# Mutating a nanobody against a Veg family protein

Target, a Veg family protein from Bacillota: MNVDKVRSEIKSKEGKILHFKFNGSRNQIVEFEGEIIETYQAIFVVKLTDNNIKSFSYSDLITSSLEIFK

Starting nanobody, numbered sequentially along its chain: QVQLVESGGGLAQAGGSLRLSCAASGRTDSITSYAWFRQPPGKEREFVAAGLRKIPRSYYADSVKGRFTISRDNAKNTVYLQMNSLKPEDTAVYYCAADVGHGLTSPDDQDYWGQGTQVTVSS

Co-folded model of the target and the binder:
Amino acid sequence: MNVDKVRSEIKSKEGKILHFKFNGSRNQIVEFEGEIIETYQAIFVVKLTDNNIKSFSYSDLITSSLEIFK
Amino acid sequence: QVQLVESGGGLAQAGGSLRLSCAASGRTDSITSYAWFRQPPGKEREFVAAGLRKIPRSYYADSVKGRFTISRDNAKNTVYLQMNSLKPEDTAVYYCAADVGHGLTSPDDQDYWGQGTQVTVSS
């Protein structure tokens, strides 16, 4: 998948509450609700509904470590 | 591994200033963000400020916006917290933290912690 295309898709989703699924370990998948608040060349920033902030790379989406749902 | 050592704490009068330093050593190239947290007497540890390592973007708790500034000197691997217009409510143990993953503002997401430095602000 093209990084530029992924970046454009993420940019278009700014400001919307989305569902995220993150596979950060072999047997644990973490799910959370959040809003993409900022997009940069290599990373984007998500504000969770509990007000905590996380950052992810577009590579996290390309490898499917992070998945985004409506 | 990463080690973090805070310094610069102490006693200040209300309205005064202090600058905290956090010297980072070890495998610091893996760090994605730095943060400052504080633990006021009898309270839980709370977020103060965070900054991304690779881009000039910082985040602040509402209670310190406009008074505190997080900054970094990459040549010295040192993170700073400039605290201006101090209030007695700023009295706390201040902790430097660093993350190699995706966390910024949550204490549960931080991978490395300093030992803490006491800041006391008198009326």

Every structure and effect on binding described here is computed, not measured.

## Round 1: G103I

The binder's G103, in CDR3, only grazes target I53. Predicted affinity is much lower with G103I. The isoleucine merely brushes target I53 and K54, and the salt bridge from binder D109 to target K54 disappears. A branched side chain may distort a loop that relies on glycine's flexibility.

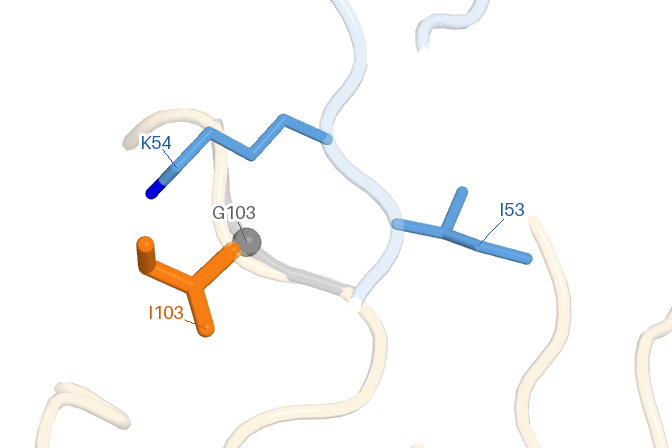
G103I beside target I53 and K54, with the old side chain gray, the new one orange and target residues blue. Throughout, dashed lines are the polar contacts of just the one model drawn; the text counts only contacts that most of the models share.

## Round 2: L104F and T105F

Both CDR3 residues lie against target I53 and hydrogen-bond to its backbone, L104 through its own backbone; T105 also bonds to target N52. The pair is predicted to be very harmful. No reliable binding pose emerges, perhaps because the rings crowd the target strand and threonine's hydroxyl is gone.

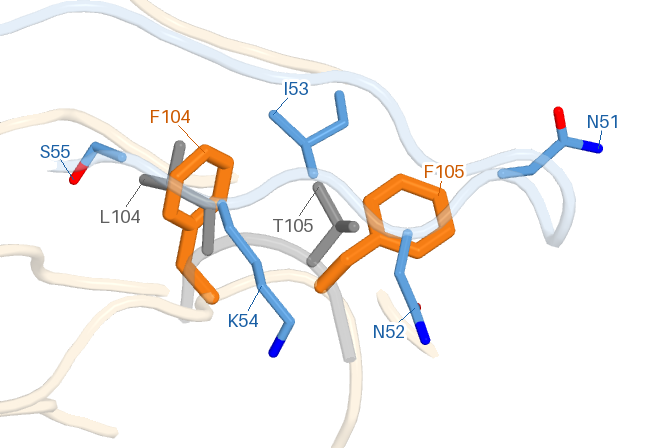
L104F and T105F along target residues N51 to S55.

## Round 3: H102M and S106L

In CDR3, H102 rests on target F22, S55 and F56, pairs backbones with S55 and hydrogen-bonds to D60, while S106 touches target N52. The variant comes out far behind in the prediction. Its placement is uncertain, though replacing polar groups with hydrocarbon or sulfur plausibly suits these partly polar sites poorly.

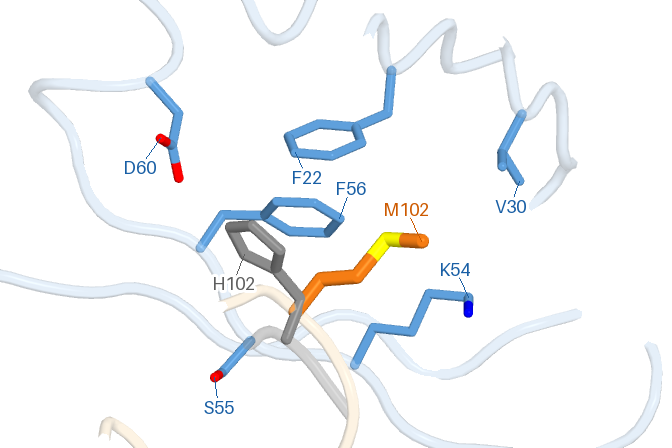
H102M near target F22, S55, F56 and D60.

## Round 4: R57I and H102I

R57, in CDR2, forms a salt bridge with target E38, and H102 links target F22 and F56 with D60. These mutations are predicted to impair binding severely. The complex cannot be modelled with confidence, possibly because isoleucine offers neither acidic residue a partner.

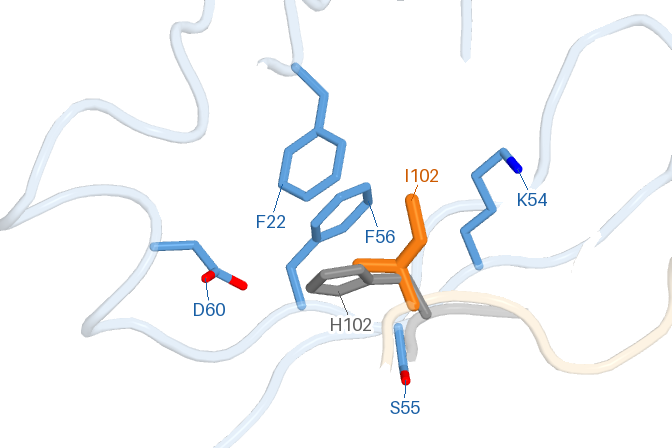
H102I near target F22, S55, F56 and D60.

## Round 5: S106Q

This mutation lengthens the small polar side chain lying against target N52. Predicted affinity is lower. Glutamine keeps the contact and even adds a hydrogen bond to N52, so the contacts do not explain the result.

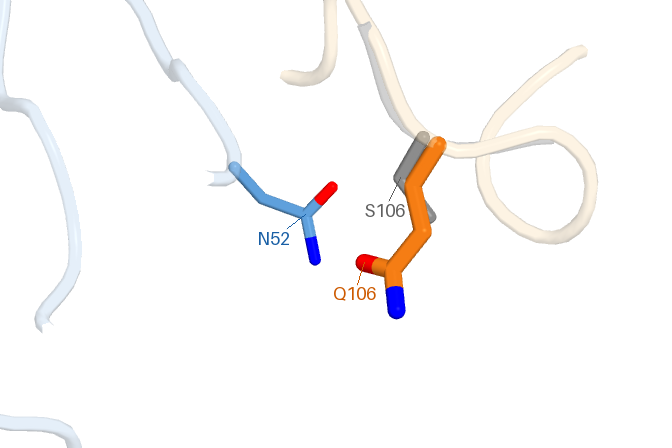
S106Q beside target N52.

## Round 6: R57K and S106P

The arginine paired with target E38 becomes lysine, and the serine touching target N52 becomes proline. Together they are predicted to be harmful. Lysine preserves the salt bridge, but proline has no stable contact and the binder shifts. Binder F47, A50 and L52 now meet target N51, I53 and V45 respectively, while binder L52 leaves target I43 and H102 loses its backbone bond and packing with target S55. Disturbed backbone pairing may outweigh the new contacts.

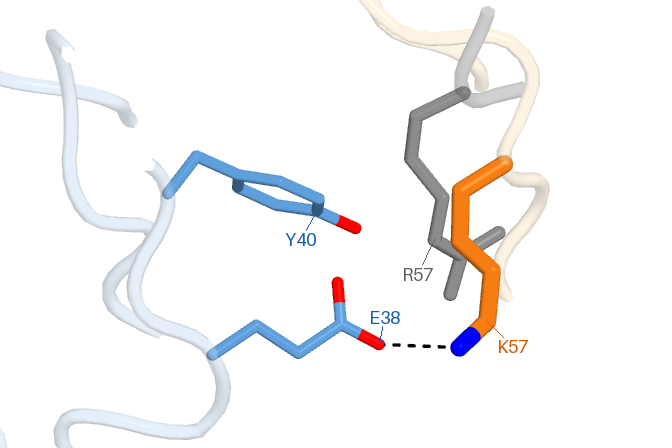
R57K beside target E38 and Y40.

## Round 7: H102E and S106Q

An acid replaces the histidine bonded to target D60, and glutamine again replaces the serine at target N52. The prediction puts this variant far behind the baseline. E102 still reaches target F22 and F56 and pairs with S55, and Q106 bonds to target K54. However, the D60 bond is lost, along with L104's backbone bond to target I53 and Y59's packing on target E38. Since S106Q alone costs less, glutamate probably adds to the harm, perhaps by repelling D60.

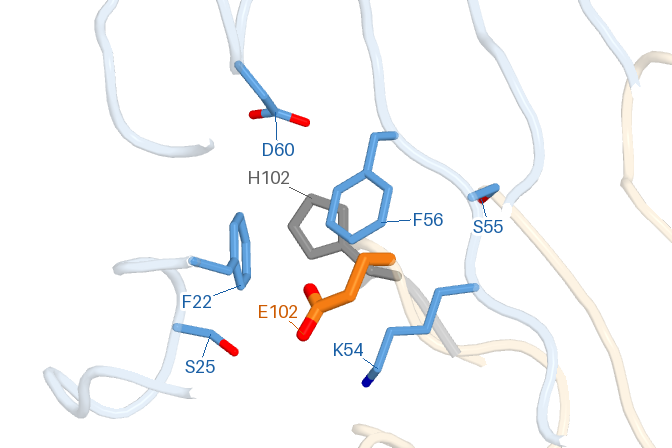
H102E near target F22, K54, S55, F56 and D60.

## Round 8: R57M and L104N

R57 supplies the charge facing target E38, and L104 covers target I53. Predicted affinity is far lower after the double mutation. No dependable pose is found; losing both a salt bridge and a hydrophobic contact is a plausible cause.

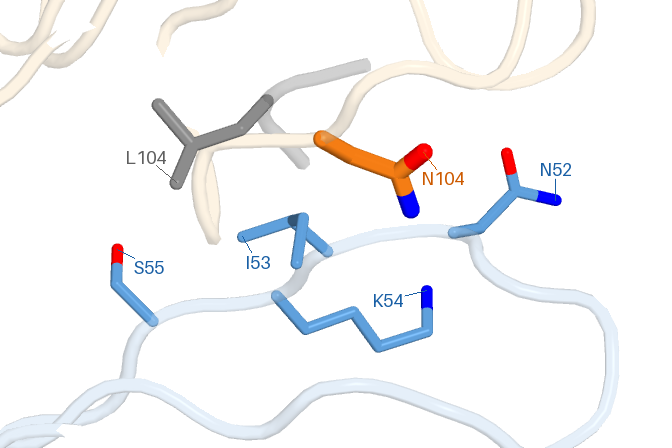
L104N along target residues N52 to S55.

## Round 9: H102M and G103M

Methionines replace the histidine on target F22, F56 and D60 and the glycine skimming target I53. The combination is predicted to be very harmful. With the pose unresolved, the lost imidazole and the added bulk at 103 both remain suspects.

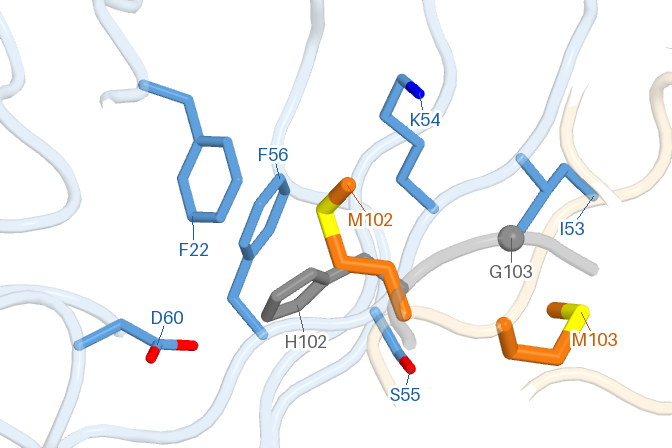
H102M and G103M near target F22, I53, F56 and D60.

## Round 10: H102L and T105W

Both original residues combine packing with hydrogen bonds, H102 to target S55 and D60, and T105 to target N52 and I53. This design comes out far behind in the prediction. It has no trustworthy pose. Leucine cannot bond to D60, and tryptophan may be too large for threonine's place.

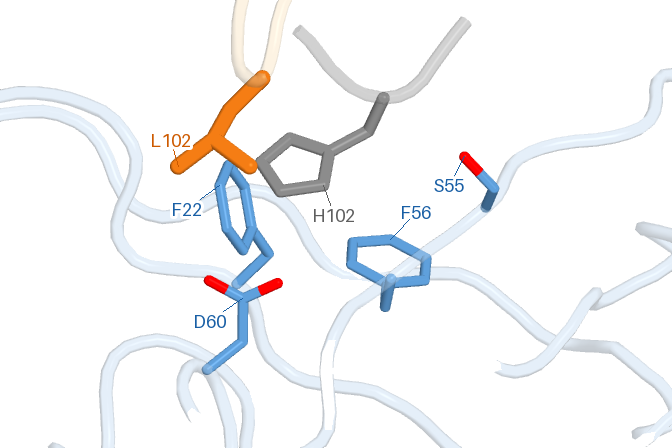
H102L, laid onto the earlier design's pose, near target F22, S55, F56 and D60.

## Round 11: G103W and T105M

G103 scarcely meets target I53, whereas T105 bonds to its backbone and to target N52. The mutations are predicted to impair binding greatly. The binder's position becomes uncertain, consistent with a loop that needs little bulk at 103 and a hydroxyl at 105.

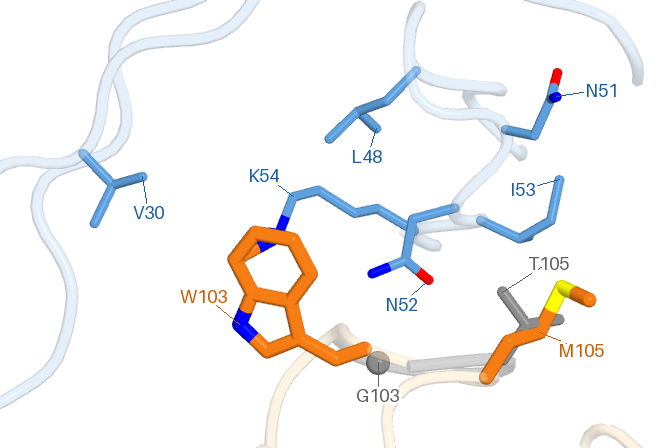
G103W and T105M near target N52, I53 and K54.

## Round 12: S106N

The serine against target N52 becomes asparagine. This mutation is predicted to improve binding, and the variant becomes the baseline. The contact with N52 is unchanged in kind and offers no clear explanation. Asparagine's shorter amide may simply fit where glutamine's does not.

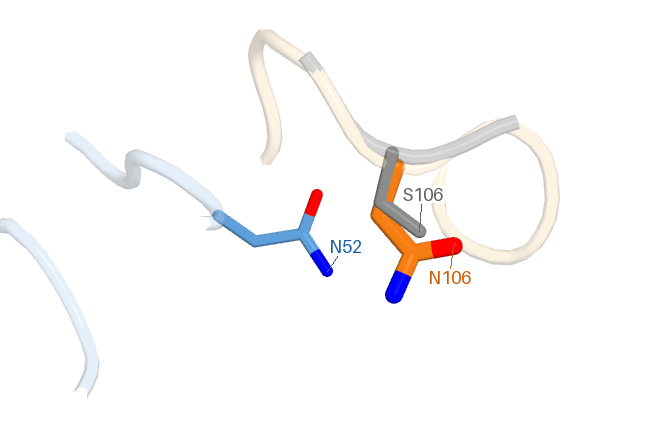
S106N beside target N52.

## Round 13: D99T and V100T

Neither of these early CDR3 residues has a lasting contact with the target. Predicted affinity is higher with the pair, and both are carried forward with S106N. The threonines also stay off the target, but N106 gains a hydrogen bond to target N52 involving backbone. They may act by adjusting the loop's shape, although their separate contributions are unknown.

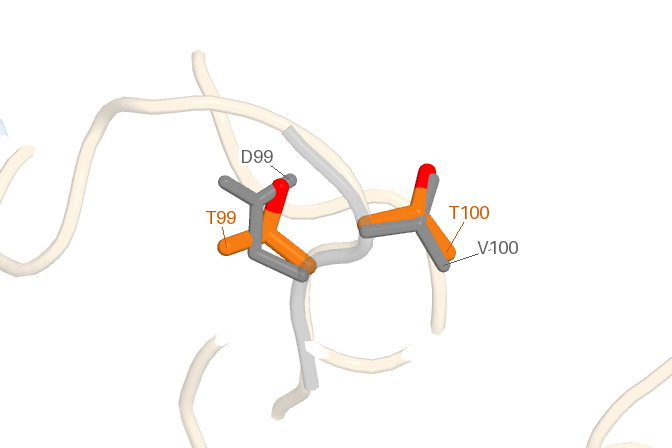
D99T and V100T, with no target residue close enough to be drawn.

## Round 14: T105I

T105 hydrogen-bonds to target N52 and the backbone of I53, and also packs against I53. Against the new baseline, T105I is predicted to be harmful. Isoleucine touches both residues but makes neither bond. H102 gains a bond to the backbone of target S55 while losing its packing there and its bond to D60, and Y59 leaves target V45. Threonine's hydroxyl probably helps align the loop.

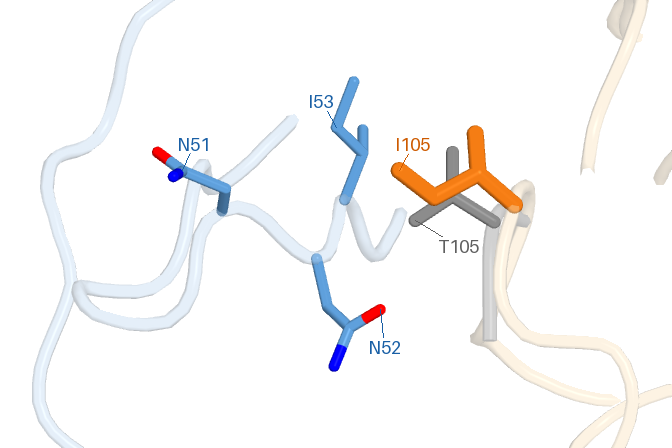
T105I beside target N51, N52 and I53.

## Round 15: Y59K

Y59, in CDR2, hydrogen-bonds to target E38 and lies across E38, V45 and I53. The lysine variant falls far behind in the prediction. K59 forms a salt bridge with E38 and binder R57 gains a bond to target Y40, but the ring's packing is gone. Extra charge apparently cannot replace coverage of this hydrophobic patch.

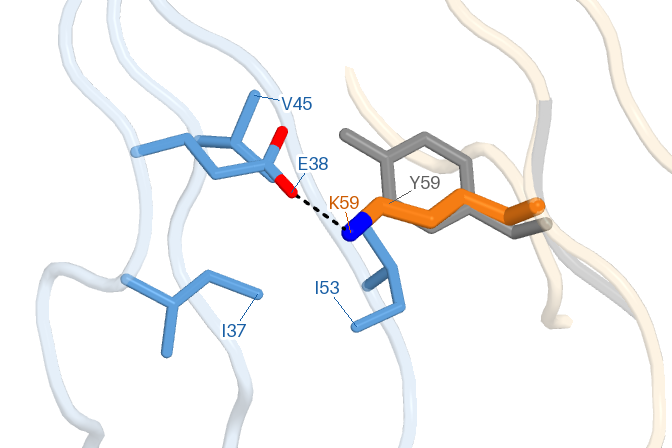
Y59K near target E38, V45 and I53.

## Round 16: H102V and L104W

H102 and L104 pair backbones with target S55 and I53, and in this baseline the leucine packs along I53, K54 and S55. Predicted affinity is much lower with these substitutions. No convincing pose remains. Valine lacks histidine's ring and polarity, and tryptophan may overfill the leucine's site.

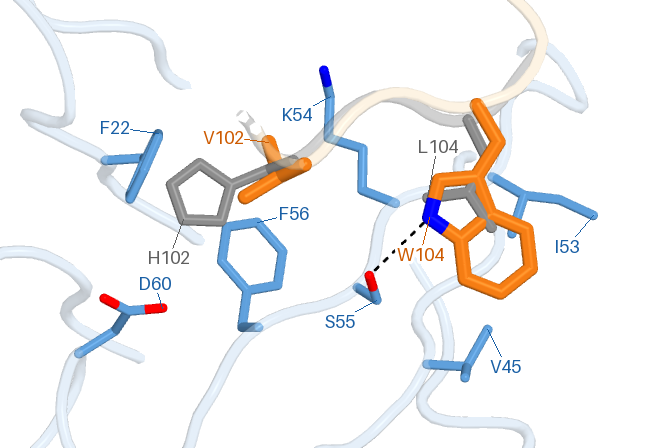
H102V and L104W near target F22, I53, S55, F56 and D60.

## Round 17: G103P and T105Y

G103 lightly touches target I53 and K54, while T105 bonds to target N52 and I53. A severe impairment of binding is predicted. The model settles on no clear pose. Proline may overconstrain the backbone, and tyrosine's hydroxyl probably lies too far out to substitute for threonine's.

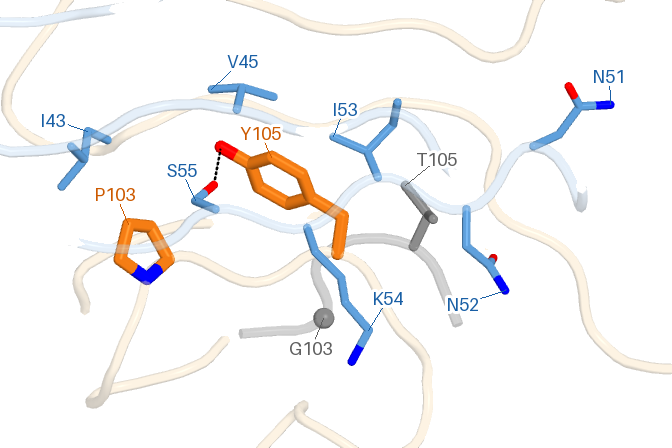
G103P and T105Y along target residues N51 to S55.

## Round 18: G103H and L104P

These mutations replace the glycine skirting target I53 and K54 and the leucine paired with I53's backbone. They are predicted to be very harmful. The pose is again unreliable. Proline has no backbone NH to donate and may break the pairing, while histidine adds bulk at 103.

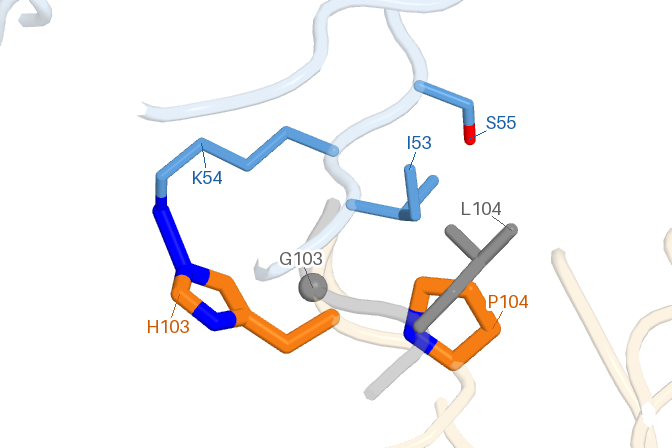
G103H and L104P near target I53, K54 and S55.

## The final design and what the target favors

The best design, from round 13, carries D99T, V100T and S106N. It comes out far ahead of the start in the prediction, with a confidently modelled interface.

Final sequence: QVQLVESGGGLAQAGGSLRLSCAASGRTDSITSYAWFRQPPGKEREFVAAGLRKIPRSYYADSVKGRFTISRDNAKNTVYLQMNSLKPEDTAVYYCAATTGHGLTNPDDQDYWGQGTQVTVSS

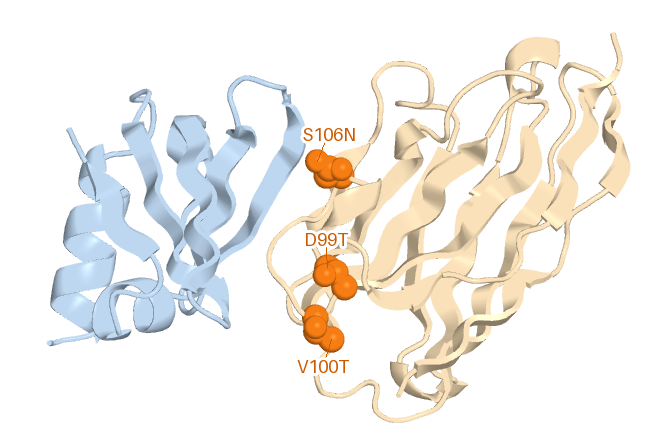
The final complex, with the target pale blue, the binder pale orange and side chains differing from the start as orange spheres.

The predictions favor a CDR3 that pairs with the target's N52 to F56 strand through the backbones of binder positions 102 and 104. Its preferred side chains are histidine at 102, spanning target F22, F56 and D60; flexible glycine at 103; leucine at 104 over target I53; and hydrogen-bonding threonine at 105. The evidence for 102 and 104 is less direct, since neither is mutated alone. Asparagine at 106 is favored over serine or glutamine, and paired threonines at 99 and 100 seem to help indirectly.

In CDR2, the predictions favor tyrosine at 59 covering target E38, V45 and I53, and probably a positive charge at 57 facing E38. Binder L52 and I55 cover target I43, with I55 also on Y40, and binder D109 pairs with target K54, but these positions are untested.

The predictions argue against bulk or proline at 103 to 105, an acid near target D60, and trading polar anchors for hydrophobic side chains. A new hydrogen bond or salt bridge does not by itself ensure higher predicted affinity.